Q: The starting design is an antibody Fv against a bacterial P-II family nitrogen regulator.

Target: MKNAWDERSGGTLELIVLVIKQAKFLDEILTGFVDIGIRGATVVGGRGMGQVLSSDVPIFASLKDMLPGLEFDTHMVFSVADREQVEKAMALVKEVCGDCDEDGIGVLFTLPVGRFMPIKG

Starting design: VH: QVQLVQSGAEVKETGESLNISCKVSGNSFNFRSISWVRQMPGNGLEWMGRIWPGISYKNYRPSFQGHVTISADKSTSTAYLQWRSLKASDTAMYYCARLPKRLLVPDGNQPSSVIWGQGTMVTVSS VL: EIVMTQSPLTLPVTPGAPASISCRSSQSVPFFNGFILLDWYLQKPGQSPQLLIYLVSKRASGVPDRFSGSGSGTDFTLKISRVEAEDVGVYYCMQRGQHPDFGQGTRLEIK

Predicted starting complex, target first:
């Protein structure tokens, strides 16, 4: 019991960051996350998030360059998952978004998670 | 306007194999999962497993793992539930279903209704 | 596995009277993005199940407003303010995560 998250971290944990400009895909993507066993996600954004991401906040500067029109109806999704789940999450995002090669609909990237500790209330 | 149409009733004997189907109309087969749900006579509903055809992902309730196989054919938009060797306890009604979406509710323009197939009655005699 | 326990298992109701069905889970029902993944289904005699309530309290399309849902944590309730003859059937709660679990069902009868 003491090492439950060590068992989870037997594979590498990653933070999924999805930035997506159109809410219409979000339902399908998050439904898929539940189906493949991702245990939680946080969605921030909508019209308010578009304003934050379009502001001159330095940590988002490269996102503004990669996603033209970021300031409108933008959502960010944050979720911690293991490597296998990340691969499935990337596959489902690609499948749901289909042909996003003309104008960027969004971007998905991951960051390694060094330590992870659930805090139960 | 998604519809799930299941194959017809089956009467089988123990030890026989069986494959029942669920055809999905509409254009979402690849990027939504389809679940199979069992209802034994006089009993409640029991989720068996699901498949997401577009990413070849499937998972099972552990009690069904190894006893049934869930599969899909993307070219025909059809999901399958298969037994290699039926038992008398497999006598039940079997439904395919798309469980509810989450999220952008209320989304007045998105059809987020749950769709169930009509059911396939499987009767296994000894 | 989350055990979903419904009570009562059989509910005879006089037409026009209110009805209440309880659903209790063995552990907190999964949530995702702040939404509790708890749904209610009705299976009318001879029919496939149909969605009544999703995310604890939201009515599915076409469901009359006499149906309402509430609850949190491990305790959830479905209420029907005035039971009508068409409401006869078996009501199921369901938690929907990676491995969904149904309650055992509550059979609503007119009497």

How does it sit on the target?

A: All structures and binding effects here are computed predictions, not experimental findings. H: and L: mark the binder's heavy and light chains, unprefixed residues belong to the target, and numbering runs sequentially along each chain.

The heavy chain surrounds Asp35 with a salt bridge from H:Arg50, hydrogen bonds from H:Ser33 and H:Tyr57, and packing from H:Trp52. H:Ile55 rests against Ala91 and Leu92 on another helix, while H:Lys101 pairs with Glu28. L:Phe32 lies across Leu30, Phe33, Val34 and the loop from Ile38 to Ala41. This design is our first incumbent, the running best from which each variant is made and against which it is judged.

Q: Does the H:p.Asn59Lys variant still hold onto the target as well as before?

A: No, it is predicted to hold on far less well. H:Asn59, in CDR-H2, only grazes Asp35, and with lysine the binder has no reliable placement. A positive charge near an aspartate looks attractive, but the longer side chain may crowd or repel H:Arg50. The incumbent stays.

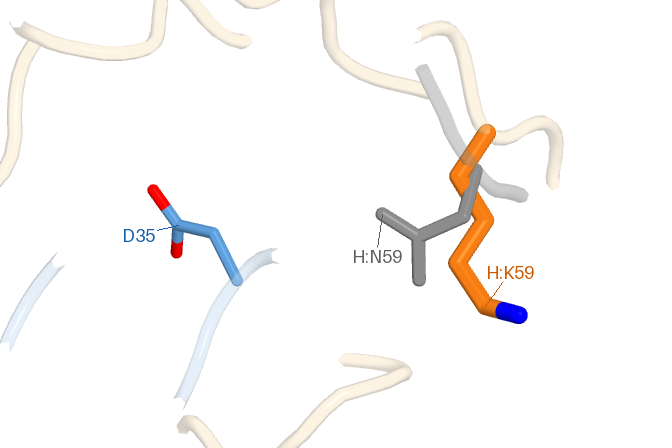
H:p.Asn59Lys beside Asp35, with the old side chain gray, the new one orange and the target's residues blue. These views use one predicted model apiece and draw its polar contacts as dashes; the description keeps to bonds found in a majority of the models.

Q: What's the binding verdict on H:p.Lys101Ile, H:p.Leu104Met and L:p.Pro30Leu together?

A: Favorable: stronger predicted binding, making this the incumbent. In CDR-H3, H:Ile101 gives up the Glu28 salt bridge but meets Thr31 through packing and a backbone hydrogen bond. Where leucine only brushed Asp27, H:Met104 bonds to it through the backbone and reaches Leu26 and Val43. In CDR-L1, L:Leu30 leans on Arg39, whereas proline had no lasting contact.

H:Arg102 and H:Leu103 also engage Asp27, and H:Phe31 meets Glu95. The broader fit plausibly outweighs the lost charge pair, though no single change can take the credit.

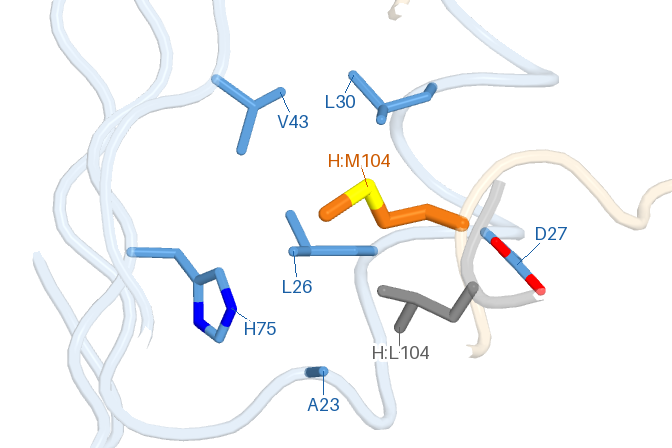
H:p.Leu104Met with target residues including Leu26, Asp27 and Val43.

Q: Does H:p.Arg50Tyr weaken the interaction between the binder and the target?

A: Yes, the predicted interaction weakens greatly, so arginine stays. H:Arg50, in CDR-H2, pairs with the charge of Asp35 and hydrogen-bonds to its backbone. With tyrosine, no dependable complex emerges, probably because a neutral ring cannot do both jobs.

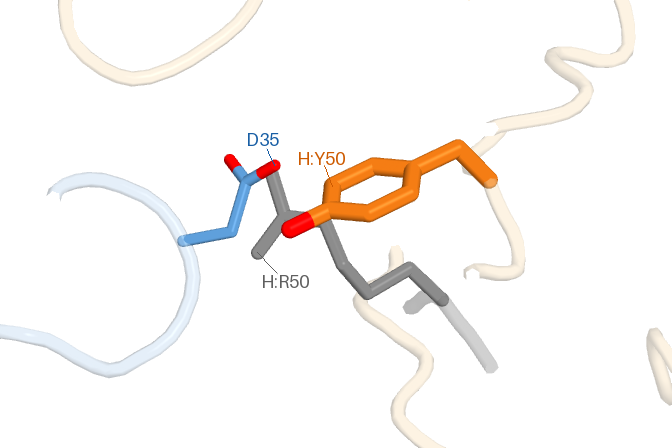
H:p.Arg50Tyr next to the target's Asp35.

Q: Is the combination of H:p.Asn30Asp, H:p.Ile101Met, L:p.Phe32Trp and L:p.Gly97Pro beneficial, detrimental or neutral?

A: Strongly detrimental in the prediction, and it is dropped. In the incumbent, H:Asn30 meets Glu95, H:Ile101 meets Thr31, L:Phe32 covers the patch around Val34, and L:Gly97 skims Val34. The variant's placement is uncertain. Aspartate might repel Glu95, tryptophan might overfill the patch, or proline might distort CDR-L3.

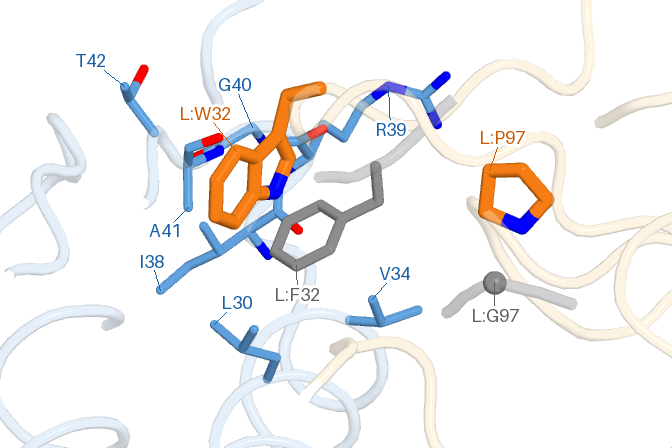
L:p.Phe32Trp and L:p.Gly97Pro overlaid on the earlier design's pose, near Leu30, Val34 and Ile38 to Thr42.

Q: With H:p.Asn30His, H:p.Arg50Lys, H:p.Gly54Gln and H:p.Leu103Met, does the binder hold on as well as before?

A: No, its modelled hold is far weaker, and the incumbent stands. Beforehand, H:Asn30 and, faintly, H:Gly54 touch Glu95, H:Leu103 engages Asp27 and Leu30, and H:Arg50 grips Asp35. Afterwards there is no trustworthy arrangement to inspect. Lysine keeps arginine's charge but lacks its flat array of hydrogen-bond donors, which makes it a suspect, although the other changes may contribute.

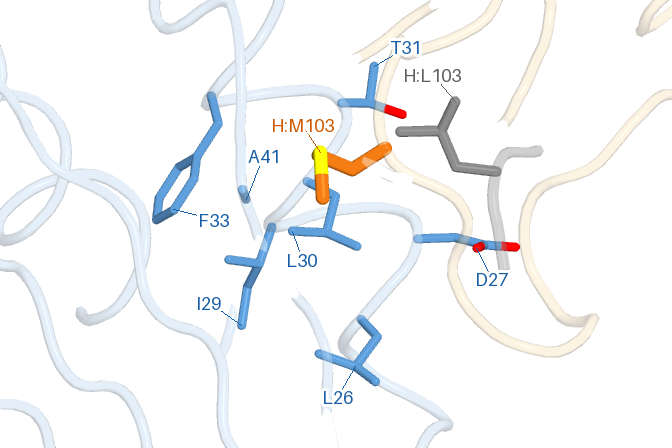
H:p.Leu103Met superimposed on the earlier design's pose, with Leu26, Asp27, Leu30 and Thr31.

Q: What's the verdict on H:p.Arg32Lys, L:p.Leu30Phe and L:p.Leu37Tyr?

A: Unfavorable: much weaker predicted binding, so none is kept. H:Arg32, in CDR-H1, hardly reaches Glu28, while L:Leu30 rests on Arg39 and L:Leu37 on Val34. The variant cannot be positioned with confidence. Rigid aromatic rings may fit poorly where these CDR-L1 leucines sit, but their effect is not isolated.

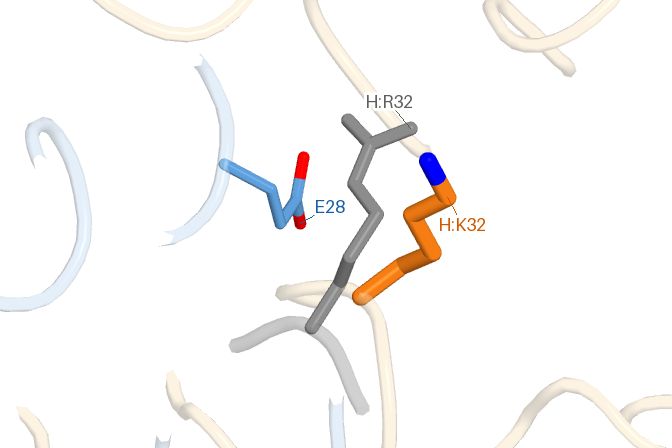
H:p.Arg32Lys alongside the target's Glu28.

Q: Does H:p.Leu99Phe weaken the interaction?

A: No, the predicted interaction tightens greatly, and this becomes the incumbent. H:Leu99, in CDR-H3, has no stable contact, and phenylalanine only brushes Thr31, so direct contact explains little. Elsewhere, H:Ile101 gains packing on Val34, L:Arg96 forms a salt bridge with Asp35, and L:Gln98 bonds to the Asp35 backbone, although H:Arg102 loses its bridge to Asp27. The ring may fill space within the antibody and thereby position the neighbouring loops.

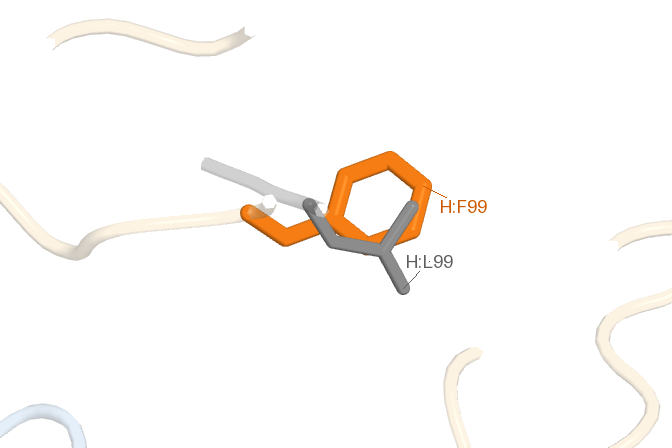
H:p.Leu99Phe, with no target residue near enough to be drawn.

Q: Choose one label for H:p.Met104Gln, H:p.Ser113Lys and L:p.Ile36Thr together: beneficial, detrimental or neutral.

A: Detrimental, by a large computed margin, so the incumbent remains. H:Gln104 keeps the backbone bond to Asp27 but loses methionine's packing on Leu26 and Val43. The L:Arg96 bridge to Asp35 disappears, and L:Gln98 shifts its bond from the backbone of Asp35 to that of Ile36. The other changed positions have no persistent target contact before or after, yet they may support loop shape, so glutamine cannot be singled out.

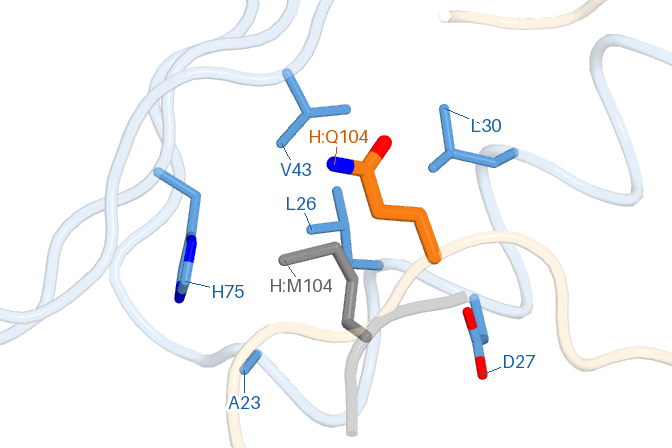
H:p.Met104Gln among Leu26, Asp27, Leu30 and Val43.

Q: Does a variant with H:p.Ile55Val, H:p.Leu103Gly, L:p.Phe31Tyr and L:p.Arg96Met hold on as well?

A: No, it is expected to hold on much less well and is set aside. H:Val55 keeps Ala91 and Leu92 but loses Glu95. H:Gly103 gives up the Leu30 packing and the backbone bond to Asp27, perhaps because glycine loosens the loop. Neutral L:Met96 loses the Asp35 salt bridge, and the L:Gln98 bond goes too. A new hydrogen bond from L:Tyr31 to Arg39 apparently cannot offset these losses.

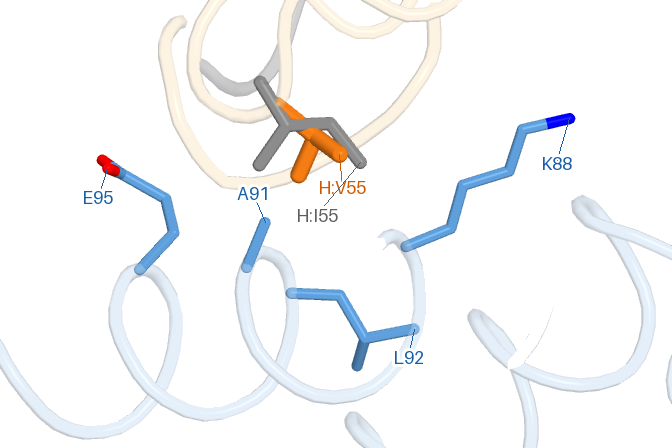
H:p.Ile55Val facing Lys88, Ala91, Leu92 and Glu95.

Q: What's the binding verdict on H:p.Tyr57Val?

A: Unfavorable: far weaker modelled binding, so tyrosine stays. From CDR-H2, H:Tyr57 lies against Asp35, Ile36 and Lys88 and hydrogen-bonds to the Asp35 backbone. Valine, short and without a hydroxyl, keeps only Lys88. L:Arg96 and L:Gln98 also lose their bonds to Asp35, suggesting that tyrosine steadies the wider network.

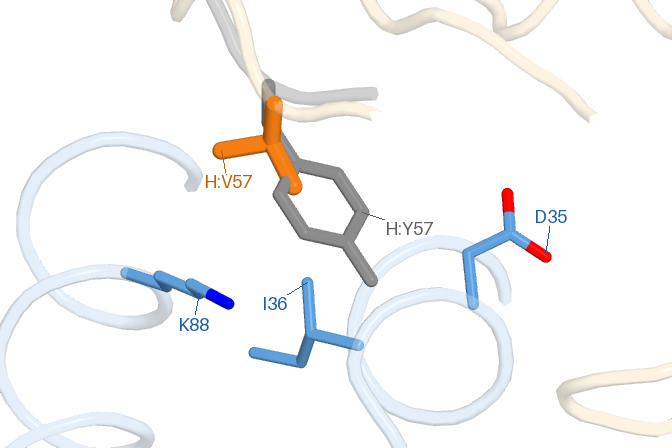
H:p.Tyr57Val with Asp35, Ile36 and Lys88.

Q: Do H:p.Trp52Leu, H:p.Ile55Gln, H:p.Ile101Thr and L:p.Gln27Glu weaken the interaction?

A: Yes, severely according to the prediction, and the incumbent is unchanged. H:Trp52 bonds to Asp35 and covers Gly32 and Leu92, H:Ile55 lies along the helix bearing Leu92, and H:Ile101 touches Thr31 and Val34. L:Gln27 has no regular partner on the target. No convincing pose shows the replacements, but a smaller side chain at H:52 and polar ones at H:55 and H:101 plausibly strip away hydrophobic packing.

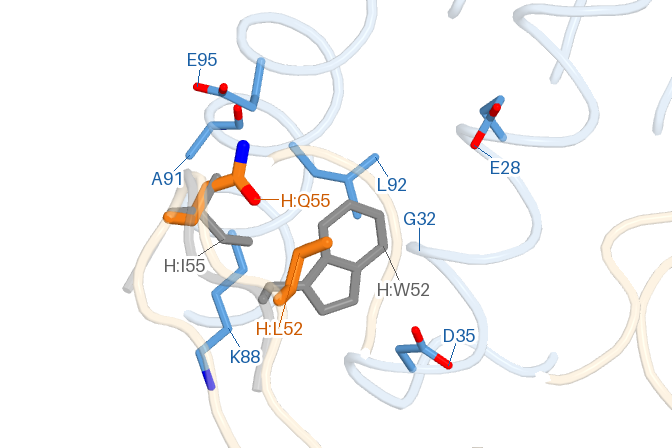
H:p.Ile55Gln and H:p.Trp52Leu placed on the earlier design's pose, near Gly32, Asp35, Ala91 and Leu92.

Q: Which label fits H:p.Arg102Asp, H:p.Met104Gln and L:p.Pro100Tyr: beneficial, detrimental or neutral?

A: Detrimental: predicted binding is weaker, and the changes are discarded. H:Arg102 only skims Asp27, but aspartate there brings like charges together, a likely penalty. H:Gln104 touches Leu26 and Asp27, without methionine's Val43 contact or backbone bond. L:Tyr100 brushes Asp35, where proline had no steady contact, while L:Arg96 loses its bridge to that residue.

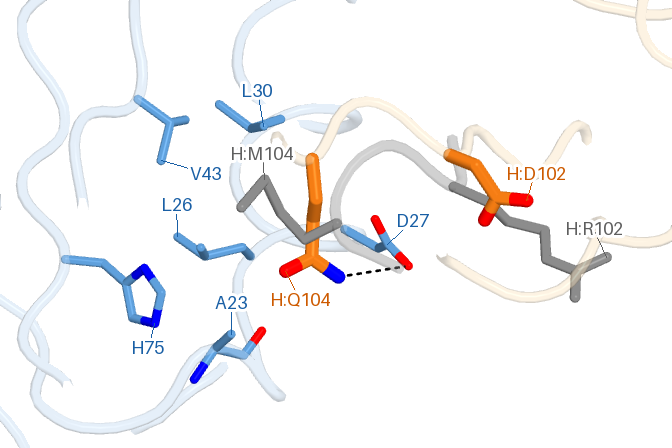
H:p.Met104Gln and H:p.Arg102Asp near Leu26, Asp27 and Val43.

Q: Does the binder hold on as well with H:p.Arg50Glu, H:p.Ile55Trp, H:p.Phe99Tyr and H:p.Pro100Val?

A: No, its computed hold is far weaker, so the incumbent continues. H:Phe99 and H:Pro100 only graze Thr31, H:Ile55 sits against Ala91, Leu92 and Glu95, and H:Arg50 pairs with Asp35. The variant yields no reliable structure. Putting a negative glutamate opposite Asp35 is the likeliest problem, though a bulky tryptophan could also crowd the helix.

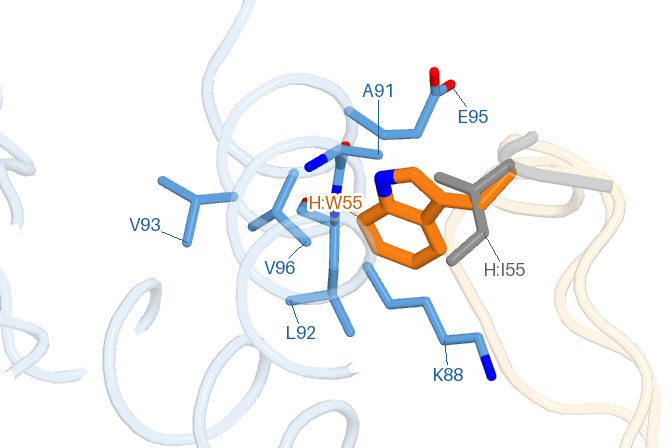
H:p.Ile55Trp overlaid on the earlier design's pose, beside Lys88, Ala91, Leu92 and Glu95.

Q: What's the verdict on H:p.Pro100Val, H:p.Leu103Phe, H:p.Met104Gln and L:p.Asn33Ala?

A: Favorable: stronger predicted binding, and this becomes the incumbent. H:Val100 lightly touches Glu28 as well as Thr31. H:Phe103 preserves leucine's contacts with Asp27 and Leu30, and H:Gln104 keeps Leu26 and the Asp27 bond but loses Val43. L:Ala33 sheds Thr42 and Val43 while retaining its backbone bond to Ala41.

Elsewhere, H:Ile101 and L:Phe31 lose some packing, but H:Asn30 meets Glu95 and H:Arg102 bridges to both Asp27 and Glu28. A reshaped CDR-H3 may present that arginine better. Both H:Val100 and H:Gln104 also appear in rejected variants, so a group's outcome is a poor guide to each member.

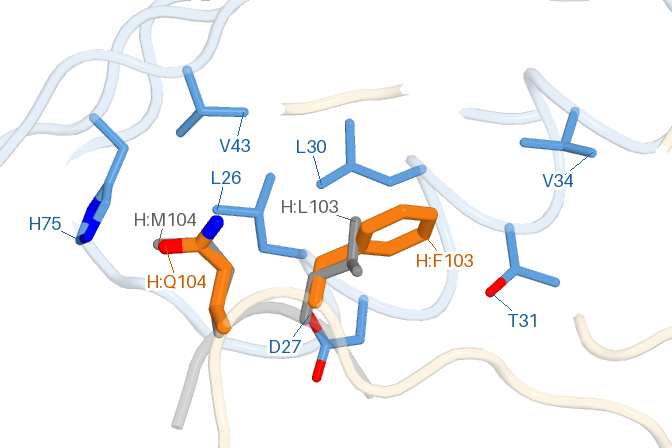
H:p.Met104Gln and H:p.Leu103Phe with Leu26, Asp27, Leu30 and Val43.

Q: Which design is best overall?

A: This incumbent, predicted to bind far better than the start. It carries H:p.Leu99Phe, H:p.Pro100Val, H:p.Lys101Ile, H:p.Leu103Phe, H:p.Leu104Gln, L:p.Pro30Leu and L:p.Asn33Ala, and its interface is modelled with confidence.

Final design: VH: QVQLVQSGAEVKETGESLNISCKVSGNSFNFRSISWVRQMPGNGLEWMGRIWPGISYKNYRPSFQGHVTISADKSTSTAYLQWRSLKASDTAMYYCARFVIRFQVPDGNQPSSVIWGQGTMVTVSS VL: EIVMTQSPLTLPVTPGAPASISCRSSQSVLFFAGFILLDWYLQKPGQSPQLLIYLVSKRASGVPDRFSGSGSGTDFTLKISRVEAEDVGVYYCMQRGQHPDFGQGTRLEIK

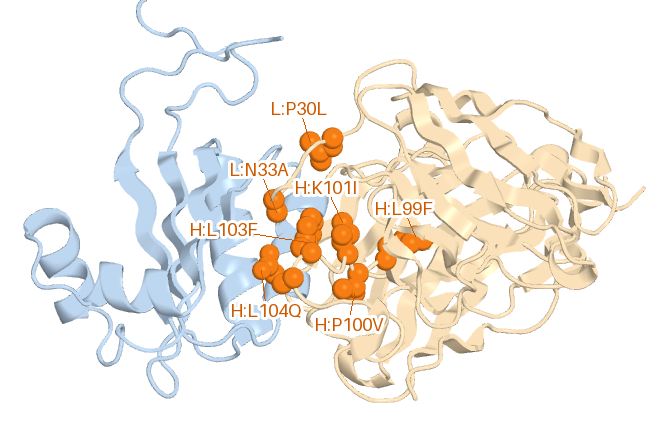
The whole final complex, with the target pale blue, the binder pale orange and side chains that differ from the start as orange spheres.

Q: What does this target want from a binder?

A: The predictions favor enclosing Asp35 with arginines at H:50 and L:96, hydrogen-bonding side chains at H:33 and L:98, and aromatics at H:52 and H:57. Phenylalanine at H:99 seems to support this arrangement indirectly. The evidence is clearest for H:50, H:57 and H:99, each changed alone.

They also favor a positive H:102 facing Asp27 and Glu28, with the adjoining backbone bonded to Asp27. Hydrophobic side chains suit H:55 against Ala91 and Leu92, and H:103, L:32 and L:37 over the Leu30 and Val34 patch. H:104 accepts methionine or glutamine, depending on context.

The predictions argue against replacing H:Arg50, shrinking H:Tyr57 or putting lysine at H:59. More tentatively, since those changes come in groups, they discourage acidic residues opposite Asp27, Asp35 or Glu95, glycine at H:103, and extra bulk where CDR-L1 meets the target.